Designing a nanobody against a Treponema glucosaminidase domain

Target, from a glucosaminidase domain-containing protein of Treponema sp.: MFDKGVCNESTLVAFFLQQNPTFPKQQITEIAKLYIKESNYEGINSDIAFAQMCLETGYLTFGNLVTPQMNNFCGLGAIDKDHPGESFESVQMGIRAHIQHLHAYSTPEDILIKNELIDNRYKWVKPRGKAQTIFELTKTWAMDSEYGNKIDRILNQMEFK

Starting nanobody: QVQLVESGGGLVQPGGSLRLSCAASGSTSELKIMGWYRQAPGKQRELVAHIRNFGSTYYADSVKGRFTISRDNAKNTVYLQMNSLKPEDTAVYYCNEELVDPSGGPSRERIIGSSWGQGTQVTVSS

Modelled complex:
Amino acid sequence: MFDKGVCNESTLVAFFLQQNPTFPKQQITEIAKLYIKESNYEGINSDIAFAQMCLETGYLTFGNLVTPQMNNFCGLGAIDKDHPGESFESVQMGIRAHIQHLHAYSTPEDILIKNELIDNRYKWVKPRGKAQTIFELTKTWAMDSEYGNKIDRILNQMEFK
Amino acid sequence: QVQLVESGGGLVQPGGSLRLSCAASGSTSELKIMGWYRQAPGKQRELVAHIRNFGSTYYADSVKGRFTISRDNAKNTVYLQMNSLKPEDTAVYYCNEELVDPSGGPSRERIIGSSWGQGTQVTVSS
């Protein structure tokens, strides 16, 4: 998860629109730019972060507990219908929270985040750095036994197109 | 132990307003959800509104636009401003605090504890 992503903005946007063709191109362009910027600044692989967002949100269709207005791209705080999750003030802040949470899973404790802490769950990830690969997210981030394989399949589609 | 003390209930006419307060003591968790439930005679207790540590709010459809939940972190107190009250808002209103355990990861986050106040009666009647 420490390698730089290989997809540029146009590649991410083209891939996304293949999966969700009716989504506004201007909005996904902004989201892709922010994922690259926020990921690179914190030393997180932008391809992994973007692929994870696609999986978590159903390519921004949402349709479960989290709504688009919440700017919550990785399901932080979602429990049930009365507890749909955290809301963030902007798309950028929601992406920043996602990157910070992924940083907690993938990055050793002695490497600090550079941006202001937005992810109020960051300190509860113990031990920090417990997911060095996307497959290690399967037993830590998610209950779905196929979680890492699903991210891997998205990465393969995204990076080899 | 968390102790929750409600105040501000009473009798009001339709269209009136009340402000409920809930002061919490003994709570040590930074990941908690505070709010209000209500129970009318013969009905199940229902969620009215809650607020998370960082300000995320949730409202039941029946109160949206009329009720506003807010938090004073310095006083560890949650408020429910109830405007445009209707007879169907008549109930005992219970303050609630829920403790959140995020340690199992985003897909395994859960409520691990729940504390309740004694309740305060709100009666909307002409």

The site consists mostly of target loops. Binder CDR2 lies along target D82 to S87, CDR1 meets target R121, K123 and W124, and CDR3 reaches across target I79, R121 and W141 to M143. Numbering is sequential along each chain, without an antibody scheme. All structures and binding changes here are computed, and none is confirmed by measurement. Each variant is compared with the working design, the best so far.

What happens with I to V at position 33 and Y to G at position 58?

Result: The variant ranks far lower. In the starting design, binder Y58 rests against target P84, while I33 grazes target H83. The variant cannot be placed reliably. Losing the aromatic ring against proline is a plausible cost, but neither substitution is tested alone.

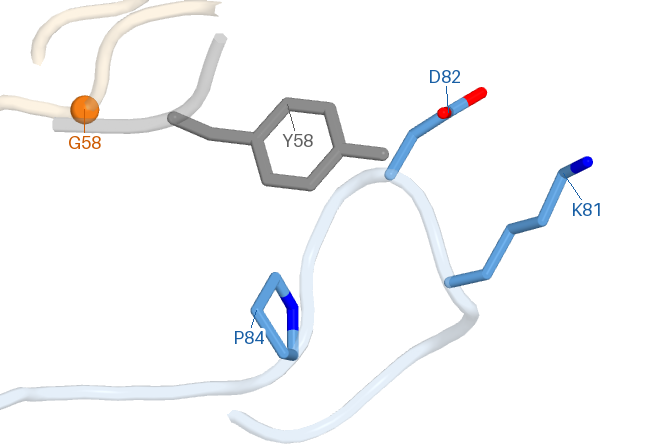
Y to G at position 58 near target K81, D82 and P84, with the old side chain gray, the new residue orange and the target blue. Each close-up shows one of several predicted models, with close polar atoms joined by dashes; some don't hold up in repeat predictions, and the text doesn't count them.

What about G to T at position 104 and G to N at position 105, in CDR3?

Result: The calculation disfavors the pair. Both glycines only skim the target. T104 hydrogen-bonds to target H101 and Y105, and N105 touches target W141, but binder S107 loses its bonds to W141 and binder P102 leaves target R121. The glycines may permit a loop shape worth more than the added contacts.

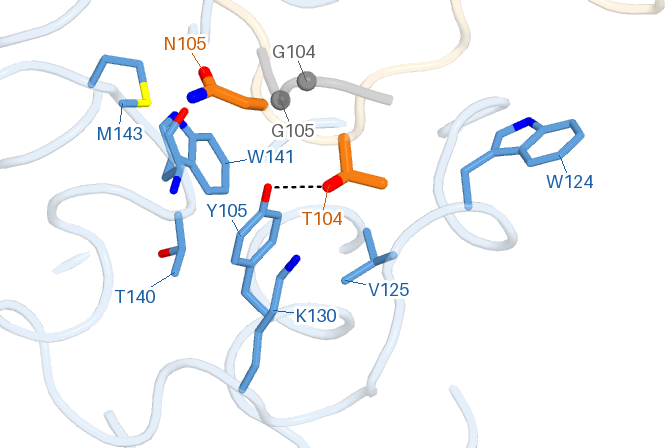
G to T at position 104 and G to N at position 105 near target Y105, W124 and W141, with the old binder overlaid on the new pose.

How does R to I at position 108 fare?

Result: It is predicted to weaken binding greatly. R108 lies against target M143, and isoleucine adds target W141 and A142. However, binder S107 loses hydrogen bonds to the backbone there, and binder E109 packs less against target R121. Branching close to the backbone may displace these CDR3 neighbors.

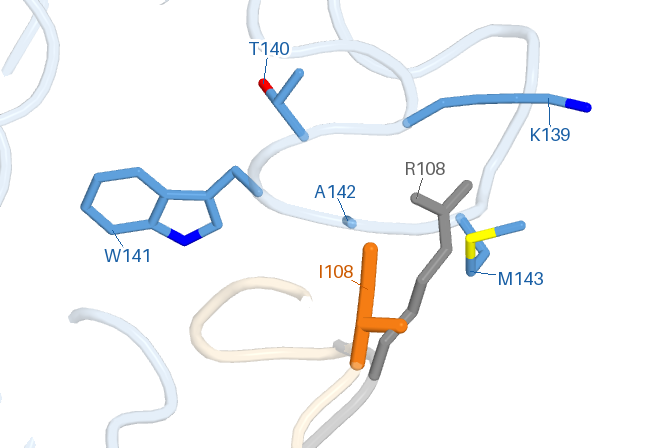
R to I at position 108 beside target W141, A142 and M143.

What follows from S to Y at position 103 and E to N at position 109?

Result: This variant ranks far worse. S103 sits at the interface edge, whereas E109 lies against target G77 and I79 and forms a salt bridge with target R121. No dependable complex emerges. Asparagine cannot supply that charge, though the bulky tyrosine could also be responsible.

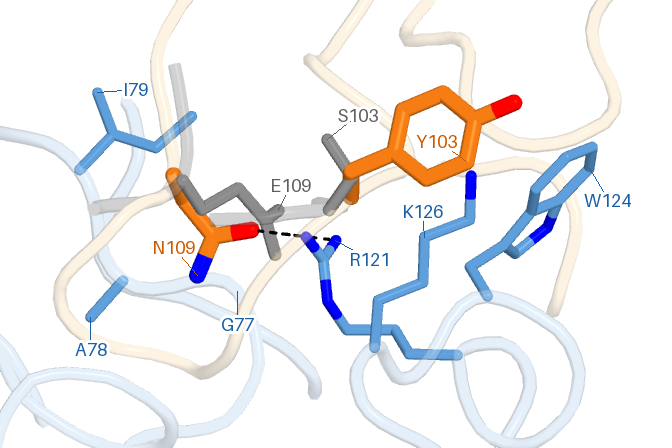
S to Y at position 103 and E to N at position 109 near target I79, R121 and W124.

What do E to D at position 30 and R to K at position 52 do?

Result: They are expected to reduce affinity sharply. D30 keeps the salt bridge to target K123. In CDR2, K52 bonds to the backbone of target G85 but lacks arginine's hydrogen bond to target G77 and salt bridge with E86. Arginine's broad tip probably links partners that lysine cannot span.

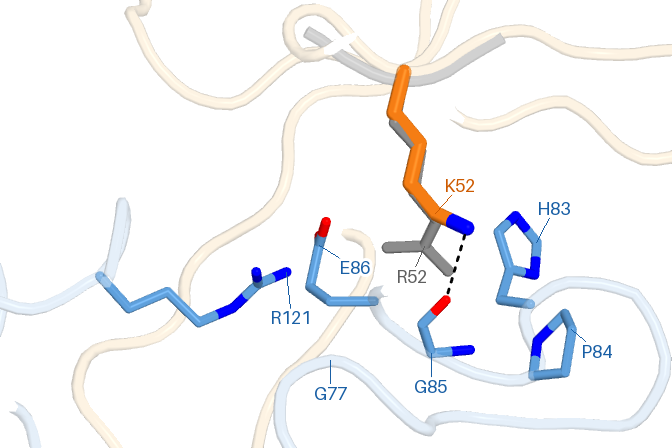
R to K at position 52 among target G77, G85 and E86.

How do L to M at position 31 and Y to R at position 58 compare?

Result: The pair ranks lower. M31 keeps leucine's contact with target W124 but loses R121. R58 stays on target P84 and adds a bond to the K81 backbone. CDR3 gains contacts too, but the salt bridge from binder E30 and the bond from binder S56 to target S87 disappear, perhaps outweighing the gains.

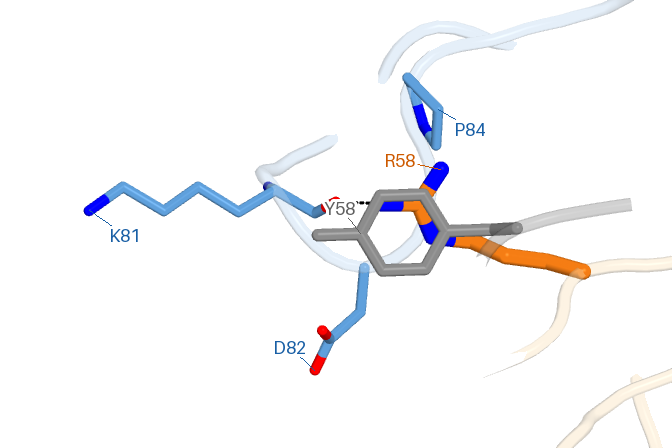
Y to R at position 58 beside target K81, D82 and P84.

And F to V at position 54 with Y to T at position 58?

Result: The calculation strongly disfavors them. The smaller side chains still touch target N120 and P84, respectively, yet binder R52 and S56 lose their bonds to the backbone of target G77 and S87. This suggests that CDR2 sits less snugly.

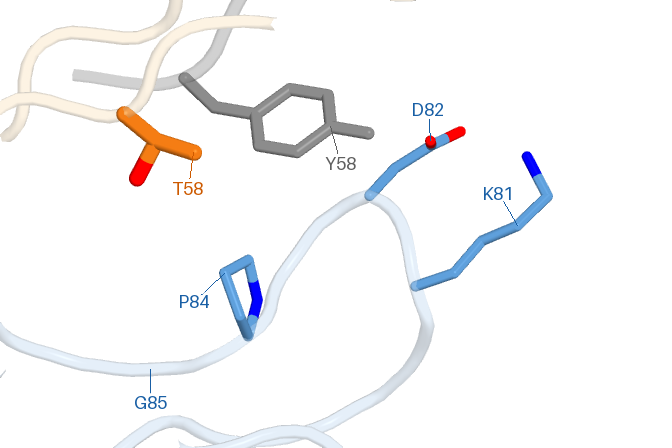
Y to T at position 58 near target D82, P84 and G85.

What is the effect of E to K at position 98?

Result: It is predicted to strengthen binding and joins the working design. At the base of CDR3, a hydrogen bond to target H83 gives way to packing. Binder I33 also settles against H83, and binder E109 gains a backbone bond to target A78, although the R52 salt bridge and the S107 bonds to target W141 are lost. Positive charge may suit a target loop carrying D80 and D82, but the contacts alone do not explain the gain.

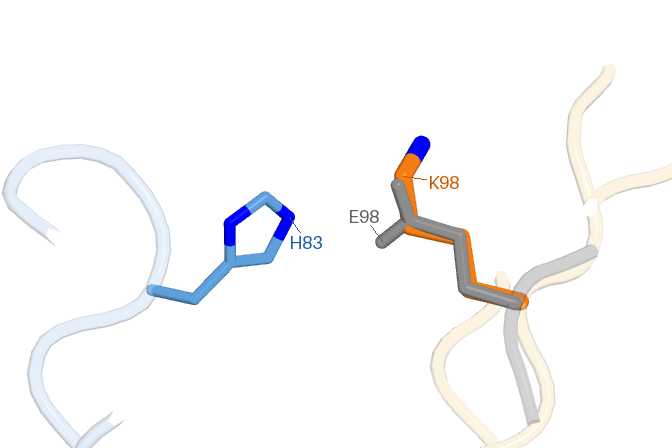
E to K at position 98 beside target H83.

What comes of S to D at position 107 and R to F at position 108?

Result: The variant ranks higher, and both substitutions are carried forward. Where S107 makes only light contact, D107 bonds to the backbone of target W141 and M143. F108 extends arginine's contact with M143 to target K139 and A142. Binder R52 regains its salt bridge, and binder V100 and I111 meet target I79 and H83. A flat ring may fit here without the disturbance seen with isoleucine, but the credit belongs to the pair.

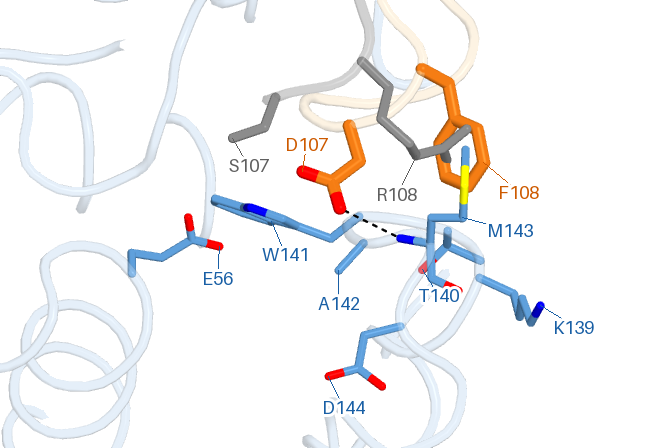
S to D at position 107 and R to F at position 108 along target K139 to D144.

How does S to T at position 103 compare?

Result: The ranking is essentially unchanged, so S103 stays. Threonine rests on target W124, which serine only brushes, and binder E109 packs against target R121. These added contacts bring no clear predicted benefit.

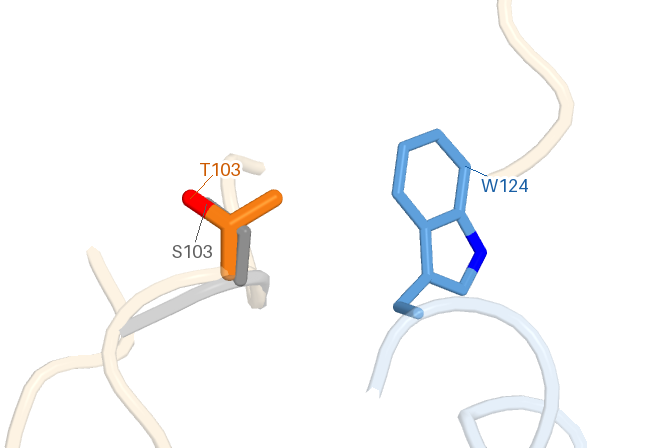
S to T at position 103 beside target W124.

What about F to G at position 54 and S to T at position 56?

Result: Together they are expected to enhance affinity, and both enter the working design. G54 gives up most of the contact with target N120, T56 keeps serine's hydrogen bonds to target E86 and S87, and binder E109 gains packing on target R121. The phenyl ring appears dispensable here. Glycine may ease the CDR2 turn, or threonine may steady the strand.

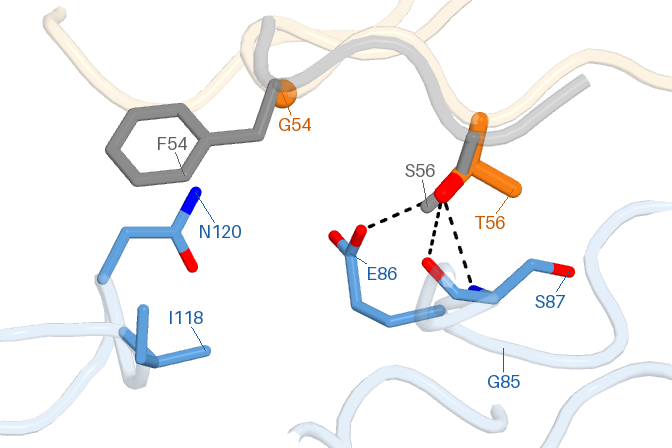
F to G at position 54 and S to T at position 56 near target E86, S87 and N120.

What happens with Y to E at position 58 and I to W at position 111?

Result: The variant ranks far worse. In the working design, Y58 bonds to the target K81 backbone and covers D82 and P84, while I111 fits against target I79 and H83. The variant's placement is uncertain, but glutamate could repel D82, and tryptophan could crowd the loop.

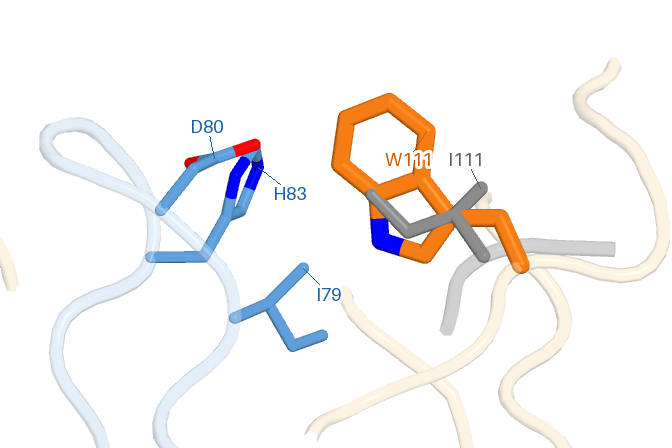
I to W at position 111 near target I79, D80 and H83, with the variant overlaid on the earlier pose.

How do T to H at position 56 and G to R at position 104 fare?

Result: Predicted binding weakens greatly. H56 touches target M70 and S87 but lacks threonine's bonds to E86 and S87, and binder Y58 loses its bond to target K81. R104, like glycine, scarcely reaches target T140. The missing bonds are a likely cost, though reduced CDR3 flexibility may contribute.

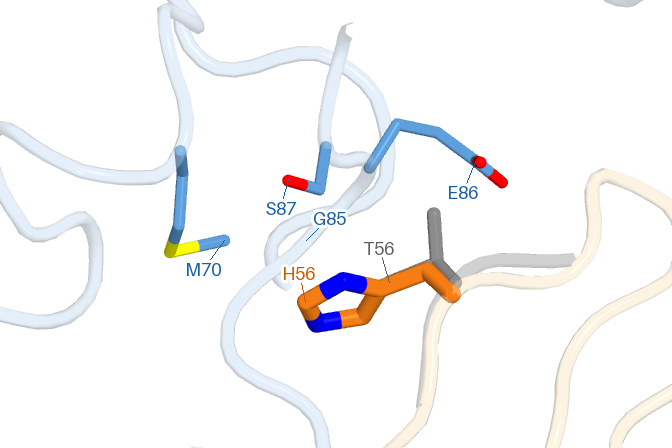
T to H at position 56 near target M70, E86 and S87.

What does P to I at position 106 do?

Result: It ranks far lower. P106 nestles against target H101 and W141, and the isoleucine variant yields no trustworthy complex. Both residues are nonpolar, so proline's compact ring and constrained backbone probably matter.

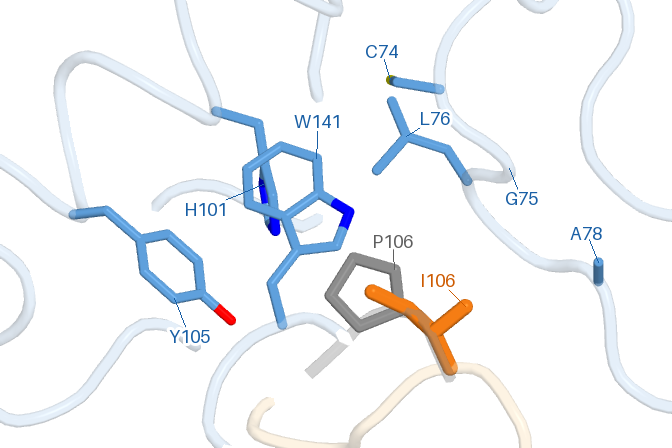
P to I at position 106 near target L76, H101 and W141, with the variant overlaid on the earlier pose.

What follows from Y to K at position 58 and P to I at position 102?

Result: The pair is strongly disfavored by the calculation. K58 still touches target D82 and P84 but loses the bond to K81. I102 keeps target W124, which binder E30 now also meets, but positions 102 and 109 both lose packing on target R121. Either substitution could be responsible.

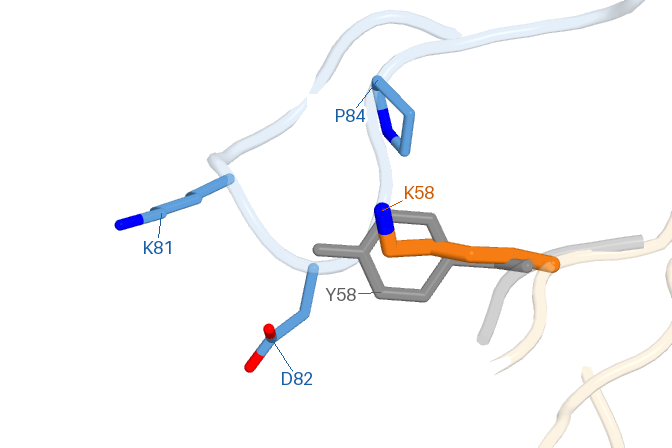
Y to K at position 58 beside target K81, D82 and P84.

The best design carries G54, T56, K98, D107 and F108. It ranks far better than the start, and its interface is predicted with confidence.

Final nanobody: QVQLVESGGGLVQPGGSLRLSCAASGSTSELKIMGWYRQAPGKQRELVAHIRNGGTTYYADSVKGRFTISRDNAKNTVYLQMNSLKPEDTAVYYCNEKLVDPSGGPDFERIIGSSWGQGTQVTVSS

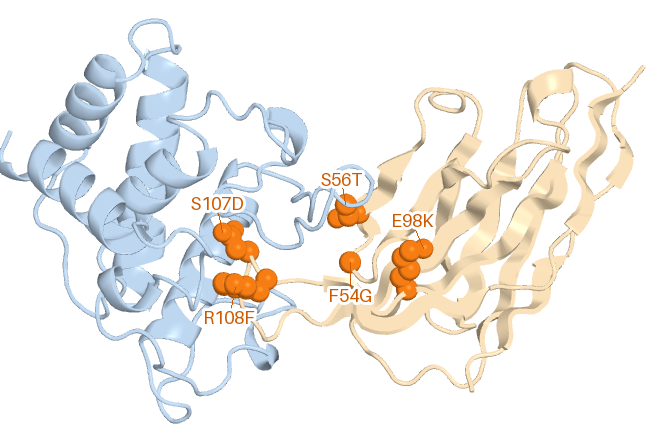
The final complex, with the target pale blue, the binder pale orange and the substituted side chains as orange spheres.

The predictions favor a binder that holds the target loop from G77 to S87 with arginine at 52, a small hydroxyl side chain at 56, lysine at 98 and aliphatic side chains at 100 and 111. They also favor tyrosine at 58, although its replacements all come paired with other substitutions. Against target W141 to M143, they favor proline at 106 followed by aspartate and phenylalanine. Around target R121, K123 and W124, they favor keeping binder E30, L31, P102 and E109.

Glycine appears to suit binder positions 54, 104 and 105. The calculation argues against isoleucine at 106 or 108 and, less directly, against lysine at 52, histidine at 56, tryptophan at 111 or losing the charge at 109. Added contacts often fail to help when they cost hydrogen bonds to the target's backbone.